Biochemist: The target is the ribonuclease P protein component from the Bacteroidota/Chlorobiota group, and the binder is a 75-residue minibinder.

The target sequence is MILRGKDNFTRIFSEARPVYGKQIDMRYIFFDDPAEGFKIAFIAGKKTGKAARRNRIKRLMREAYRLNRHNLEKSVAESGVGFHGALIARRSDTSYKTVEQDIIKLLDRAAKDPILAGAGQ

The starting design is FEELMSEEDKKEYKKLVEKGQRLAREYLEAKKKGDKKKMSDLRNKFLLAAIYVYENFPEEAFREFMAAAQEIMSQ

Predicted structure:
């Protein structure tokens, strides 16, 4: 679903769409105003470990995003919408390969969101 | 739900509720000024705070976090 630019401040969470991976989740929202820009954050939950482990999993997510971001960023730009999202780690006892596999799938689902096809027309 | 949280978690939760309320107040001020850039930034900050509370605290705590911010928005 797409948030029209002047919606209620607190409704942004309920309008954000959850997508679940095996160990990484994503929440995101589209805006009809491209001035909202493209924002993505990386969050490690408290149960993923102490600071060093949380920093490590965030680093892995950032690297996986950096290497796999093109299709999502292109689709959003071509559709003329704003995008705010977050990738959320639920575990830190995992490999880069597993993180990347999740992130590739999550980014692909967001890039193929039907809202982007409708907004691009 | 307070009995479901450590003392460290209770302190952190209180700060997060206060942050959510502050973001709501700043958003209302930005809205009065027509400052769309700041409204967007504040909305994003609130989203991230809400995600964090949702993931890290009991459901009842999350619902109270949201209600506290909504009460500000309703005034």

How does it sit on the target?

Structural biologist: The structures and binding outcomes here are all computed, and none has been checked by experiment. Binder helix 2 supplies most of the interface. Its F46, L47, A50 and I51 cover a helical patch of the target that includes F9, T10, I12 and F13, while its N44, L48 and I51 meet the target's strands. From binder helix 1, D9 and E12 form salt bridges with target K46, and A24 and Y27 lie against target F9. Helix 3 adds contacts with target F9, T10 and F13.

Biochemist: Taking that design as the parent, what does F62Y in helix 3 do?

Structural biologist: The mutant is predicted to bind worse. Either ring rests against target F13, so the contacts don't explain the loss. The added hydroxyl may be awkward to accommodate in nonpolar surroundings. F62 stays.

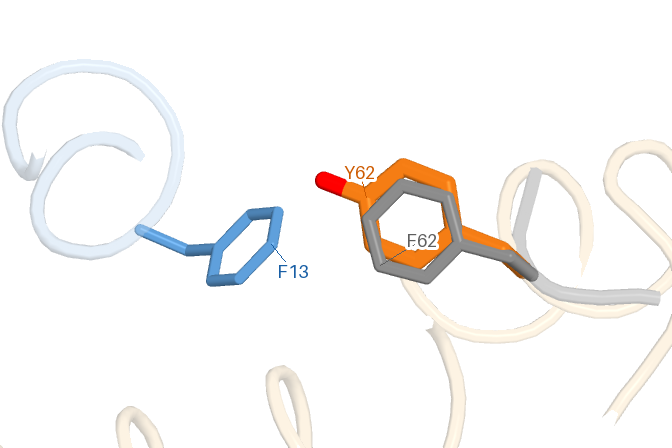
Binder substitution F62Y, with the old side chain in gray, the new one in orange and target F13 in blue. Only one of the repeated predictions is pictured each time, with dashes for its possible hydrogen bonds; the text goes by what most predictions agree on, which may be fewer bonds.

Biochemist: What about N44F, in helix 2?

Structural biologist: Predicted affinity increases. The asparagine lies against target K39 and H84 and hydrogen bonds to the histidine. Phenylalanine gives up that bond but keeps both neighbours and also reaches target I40 and A41. Nearby, binder S40 gains hydrogen bonds to target K39 and the backbone of target E36, and packs against E36. The ring probably helps by covering more of the strand surface. This mutant becomes the parent.

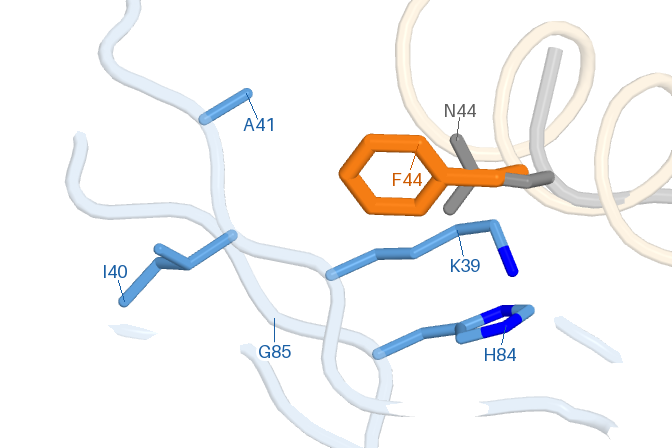
Binder substitution N44F beside target K39, I40, A41, H84 and G85.

Biochemist: And F44H at the same position?

Structural biologist: Computed binding goes down sharply. Histidine still meets target K39 and H84, but loses the phenylalanine's contacts with I40 and A41. A smaller, more polar ring seems unable to cover this surface, so the parent keeps F44.

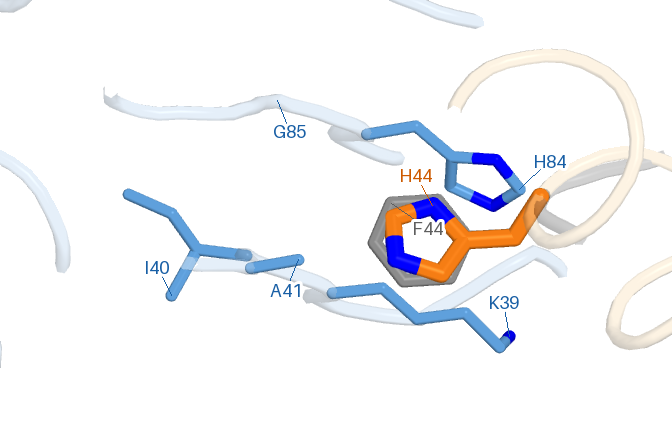
Binder substitution F44H with target K39, I40, A41, H84 and G85.

Biochemist: Further along helix 2, how does E55V fare?

Structural biologist: It is predicted to be neutral. The glutamate leans on target I88 but also sits near the like charge of target D25. Valine removes that repulsion and only grazes target G45 and I88, and a hydrogen bond from binder R43 to target N8 disappears. Less repulsion may offset the lost contacts. E55 stays.

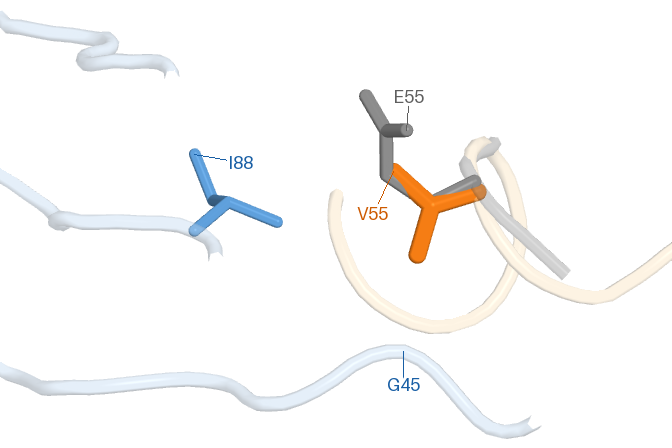
Binder substitution E55V near target G45 and I88.

Biochemist: What happens with F44Q?

Structural biologist: This mutant is predicted to bind far worse. Glutamine touches target K39 and H84, and hydrogen bonds to H84 and the backbone of target G85. Those bonds apparently cannot replace the ring's packing against target I40 and A41, and the substitution is dropped.

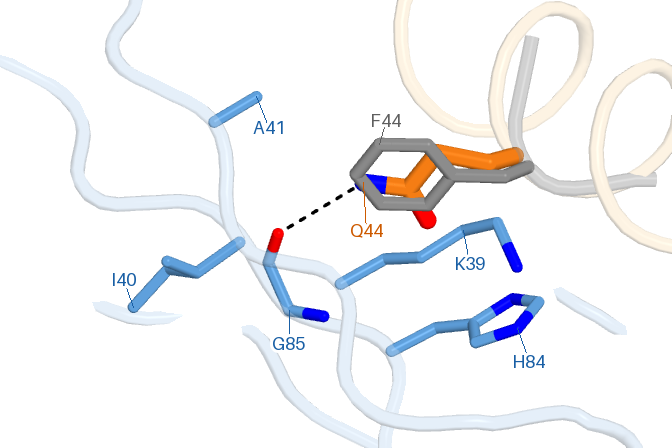
Binder substitution F44Q among target K39, I40, A41, H84 and G85.

Biochemist: How about K36R, early in helix 2?

Structural biologist: Predicted affinity is about the same. The lysine only brushes target D33. Arginine reaches target K6, which adds packing but brings positive charges together, and those effects may cancel. The parent is unchanged.

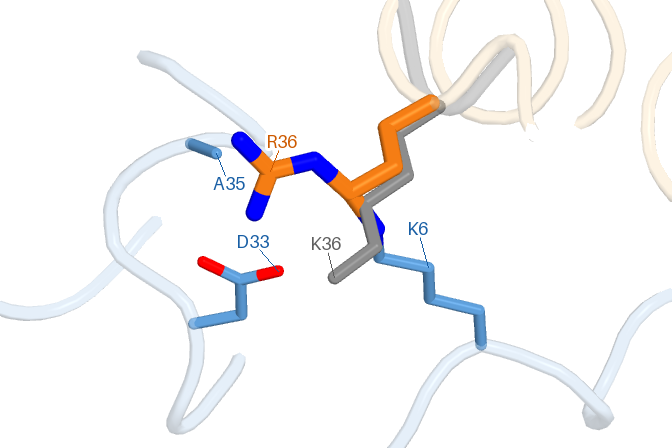
Binder substitution K36R with target K6, D33 and A35.

Biochemist: And A69M, in helix 3?

Structural biologist: Computed binding hardly moves. Alanine makes only glancing contact with target T10, and so does methionine despite its length. The larger side chain seems to find nothing more to cover, and it isn't carried forward.

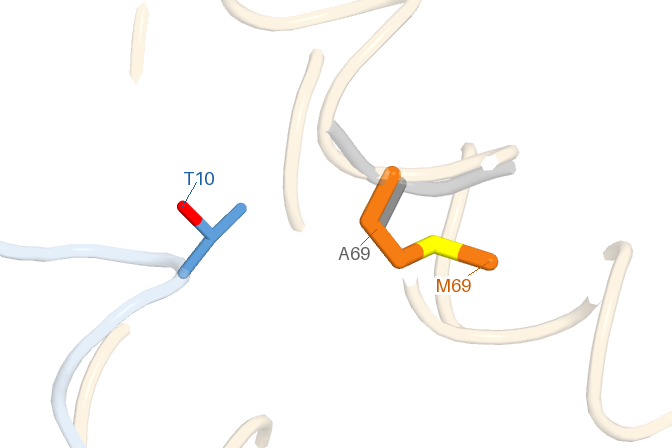
Binder substitution A69M near target T10.

Biochemist: What does F44I give?

Structural biologist: A large decrease in predicted affinity. Isoleucine keeps target K39 and H84 but misses I40 and A41, as asparagine, histidine and glutamine do. Hydrophobicity alone therefore looks insufficient. Phenylalanine, which stays, probably suits the site because it combines a nonpolar surface with the reach of a broad, flat ring.

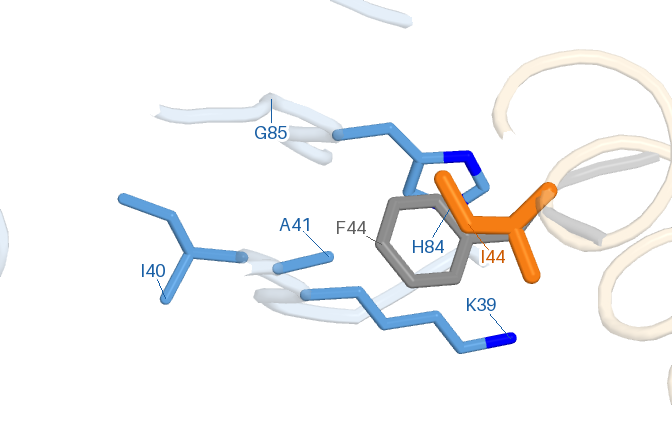
Binder substitution F44I beside target K39, I40, A41, H84 and G85.

Biochemist: How does E55A compare with the parent?

Structural biologist: It is predicted to bind about equally well. Alanine gives up the packing on target I88 and has no lasting contact of its own, and binder S40 stops packing against target E36. Together with the valine result, this suggests position 55 contributes little overall. The glutamate remains.

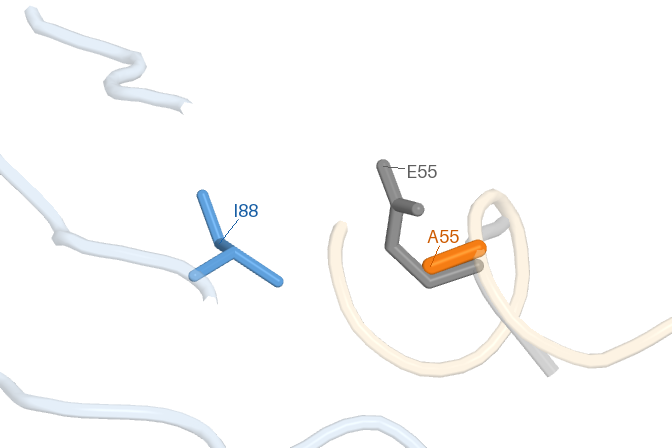
Binder substitution E55A near target I88.

Biochemist: What is the prediction for L47K, in the middle of helix 2?

Structural biologist: It is expected to hurt badly. Leucine nestles against target I12 and F13, whereas lysine retains only I12. The hydrogen bond from binder R43 to target N8 also goes. The likely cost is lost packing together with a charge placed in a hydrophobic patch, where it would have to shed water. L47 is retained.

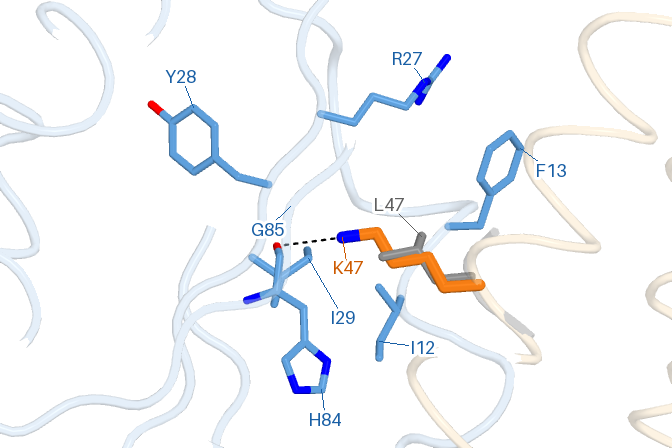
Binder substitution L47K with target residues including I12, F13, R27 and H84.

Biochemist: And A50E, a turn further on?

Structural biologist: That is predicted to be deleterious. Both side chains contact target F13, and binder R43 again loses its bond to target N8, although that also happens in the neutral E55V mutant. More plausibly, a larger, charged group sits poorly beside the aromatic ring. The parent keeps alanine.

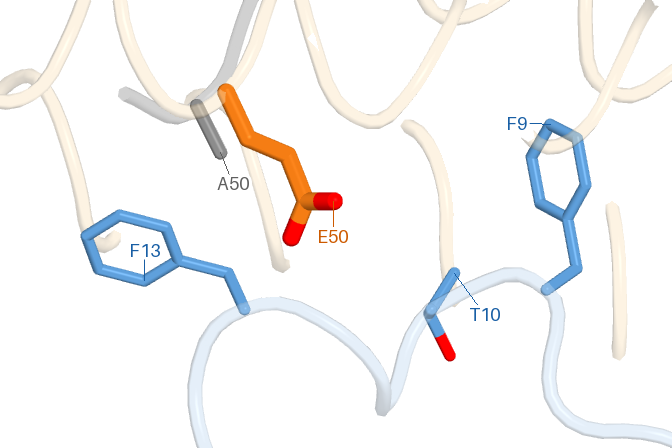
Binder substitution A50E beside target F9, T10 and F13.

Biochemist: What about its neighbour, I51E?

Structural biologist: Predicted affinity decreases steeply. Isoleucine spans target F13, R27, I43 and I88. Glutamate still touches the hydrophobic members of that group and forms a salt bridge with R27, but the bridge apparently doesn't repay the cost of putting a carboxylate among them. I51 stays.

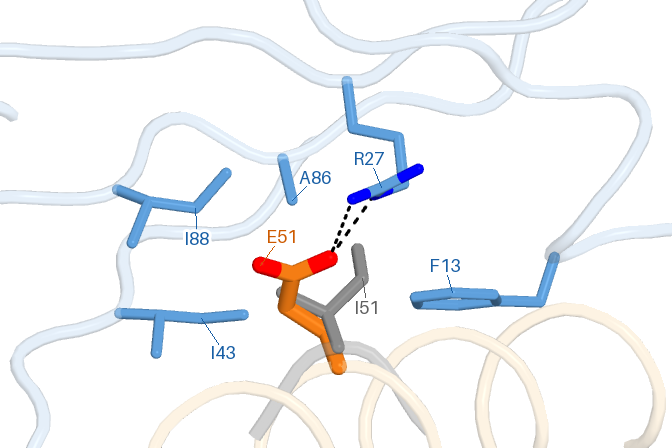
Binder substitution I51E among target F13, R27, I43, A86 and I88.

Biochemist: Toward the end of helix 2, what does N56S do?

Structural biologist: Computed binding goes up. Asparagine lies against target G45 and K46, where a loop meets a helix, and hydrogen bonds to the K46 backbone. Serine keeps the bond and the K46 packing but leaves G45. Binder Y52 now meets target G45, binder L48 reaches target I43, and binder E12 packs against target K46. A salt bridge from binder K31 to target D7 is lost, as is binder S40's packing on target E36. The shorter side chain may let the binder settle closer to the loop. This mutant becomes the parent.

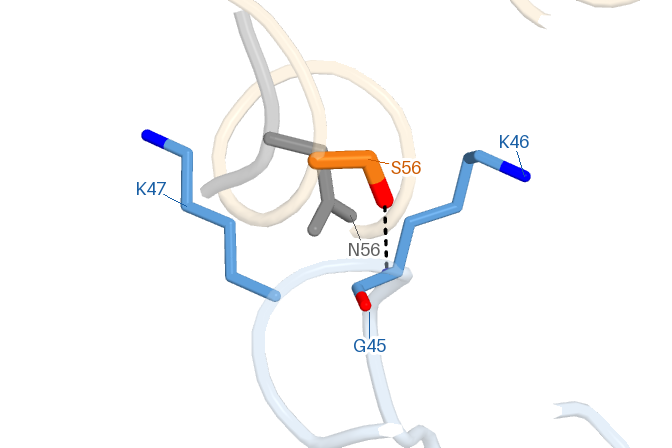
Binder substitution N56S with target G45, K46 and K47.

Biochemist: How does M73F in helix 3 fare?

Structural biologist: It is expected to make little difference. Methionine touches target F9, and phenylalanine adds target T10, which binder Q70 now packs against too. Extra contact here brings no clear predicted gain, so M73 stays.

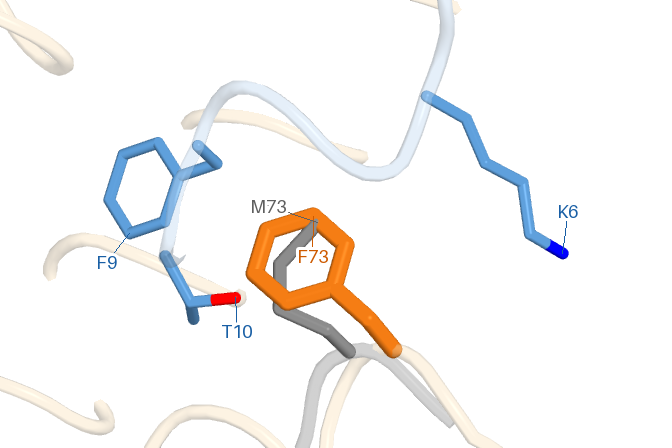
Binder substitution M73F near target K6, F9 and T10.

Biochemist: What about the charge reversal R43E in helix 2?

Structural biologist: Computed binding is essentially unchanged. Arginine lies against target I12 and F31 and forms a salt bridge with target E36. Glutamate instead touches target F9 and sits near the like charge of E36, while binder Q70 gains packing on target T10. The contacts don't readily explain this tolerance, though water may screen the charges. The parent keeps R43.

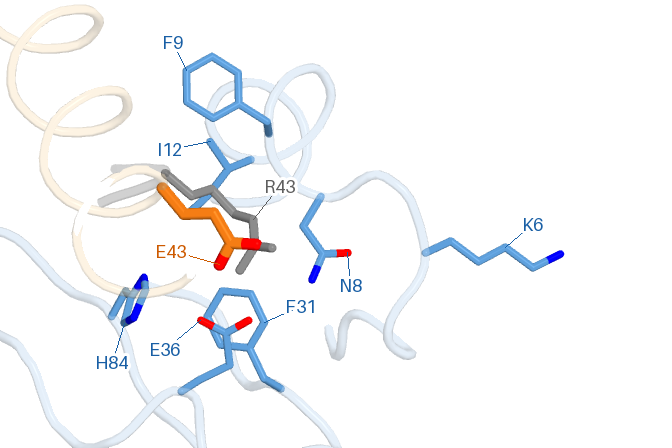
Binder substitution R43E with target residues including F9, I12, F31 and E36.

Biochemist: And S56R?

Structural biologist: The mutant is predicted to bind much worse. Arginine loses serine's hydrogen bond to the target backbone and only skims target K46 and K47. Binder D9 loses its salt bridge with target K46 and binder L48 leaves target I43, although binder Q70 gains packing on target T10. A long, positive side chain beside these lysines probably disturbs the local fit. S56 is kept.

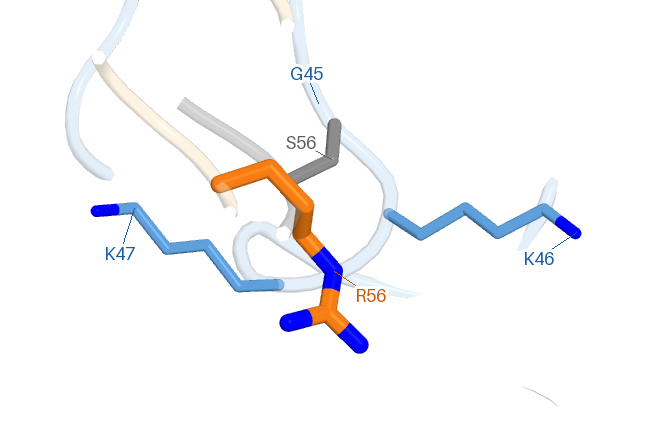
Binder substitution S56R beside target G45, K46 and K47.

Biochemist: What happens with L48N, in helix 2?

Structural biologist: It is predicted to be neutral. Leucine rests on target A41 and I43, which asparagine scarcely reaches, and binder S40 regains packing on target E36. This leucine seems less important than its contacts suggest, but the substitution isn't adopted.

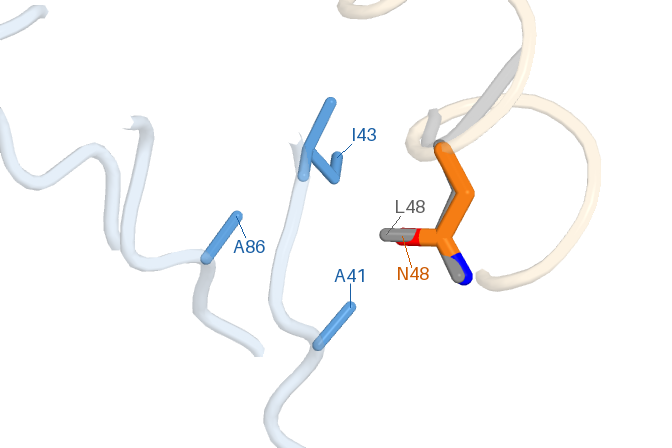
Binder substitution L48N with target A41, I43 and A86.

Biochemist: Which design comes out best overall?

Structural biologist: N44F+N56S, which is predicted to bind far better than the starting design and has a confidently modelled interface.

Its sequence is FEELMSEEDKKEYKKLVEKGQRLAREYLEAKKKGDKKKMSDLRFKFLLAAIYVYESFPEEAFREFMAAAQEIMSQ

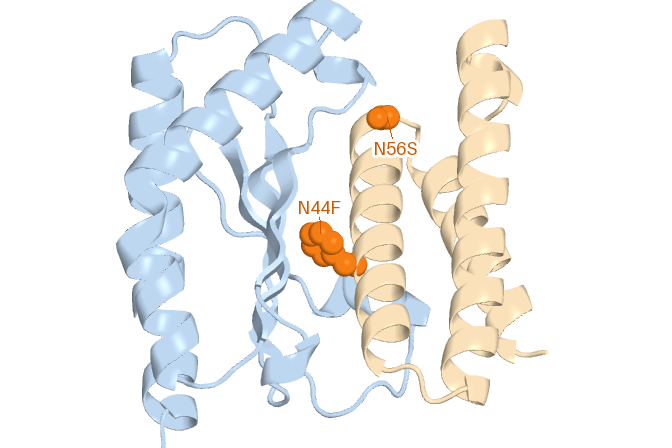
The whole final complex, with the target pale blue, the binder pale orange and the changed binder side chains F44 and S56 as orange spheres.

Biochemist: So what does this target want from a binder?

Structural biologist: The predictions favor a nonpolar face on helix 2. Binder position 44 does best with phenylalanine reaching target I40 and A41, which none of the four alternatives manages. Around target F13, the predictions favor keeping binder L47, A50, I51 and F62, avoiding charges at the first three and tyrosine at the last. At binder position 56, they favor a small serine that hydrogen bonds to the backbone of target K46, and strongly disfavor arginine. Binder positions 36, 43, 48, 55, 69 and 73 tolerate the substitutions tried, with no clear predicted gain.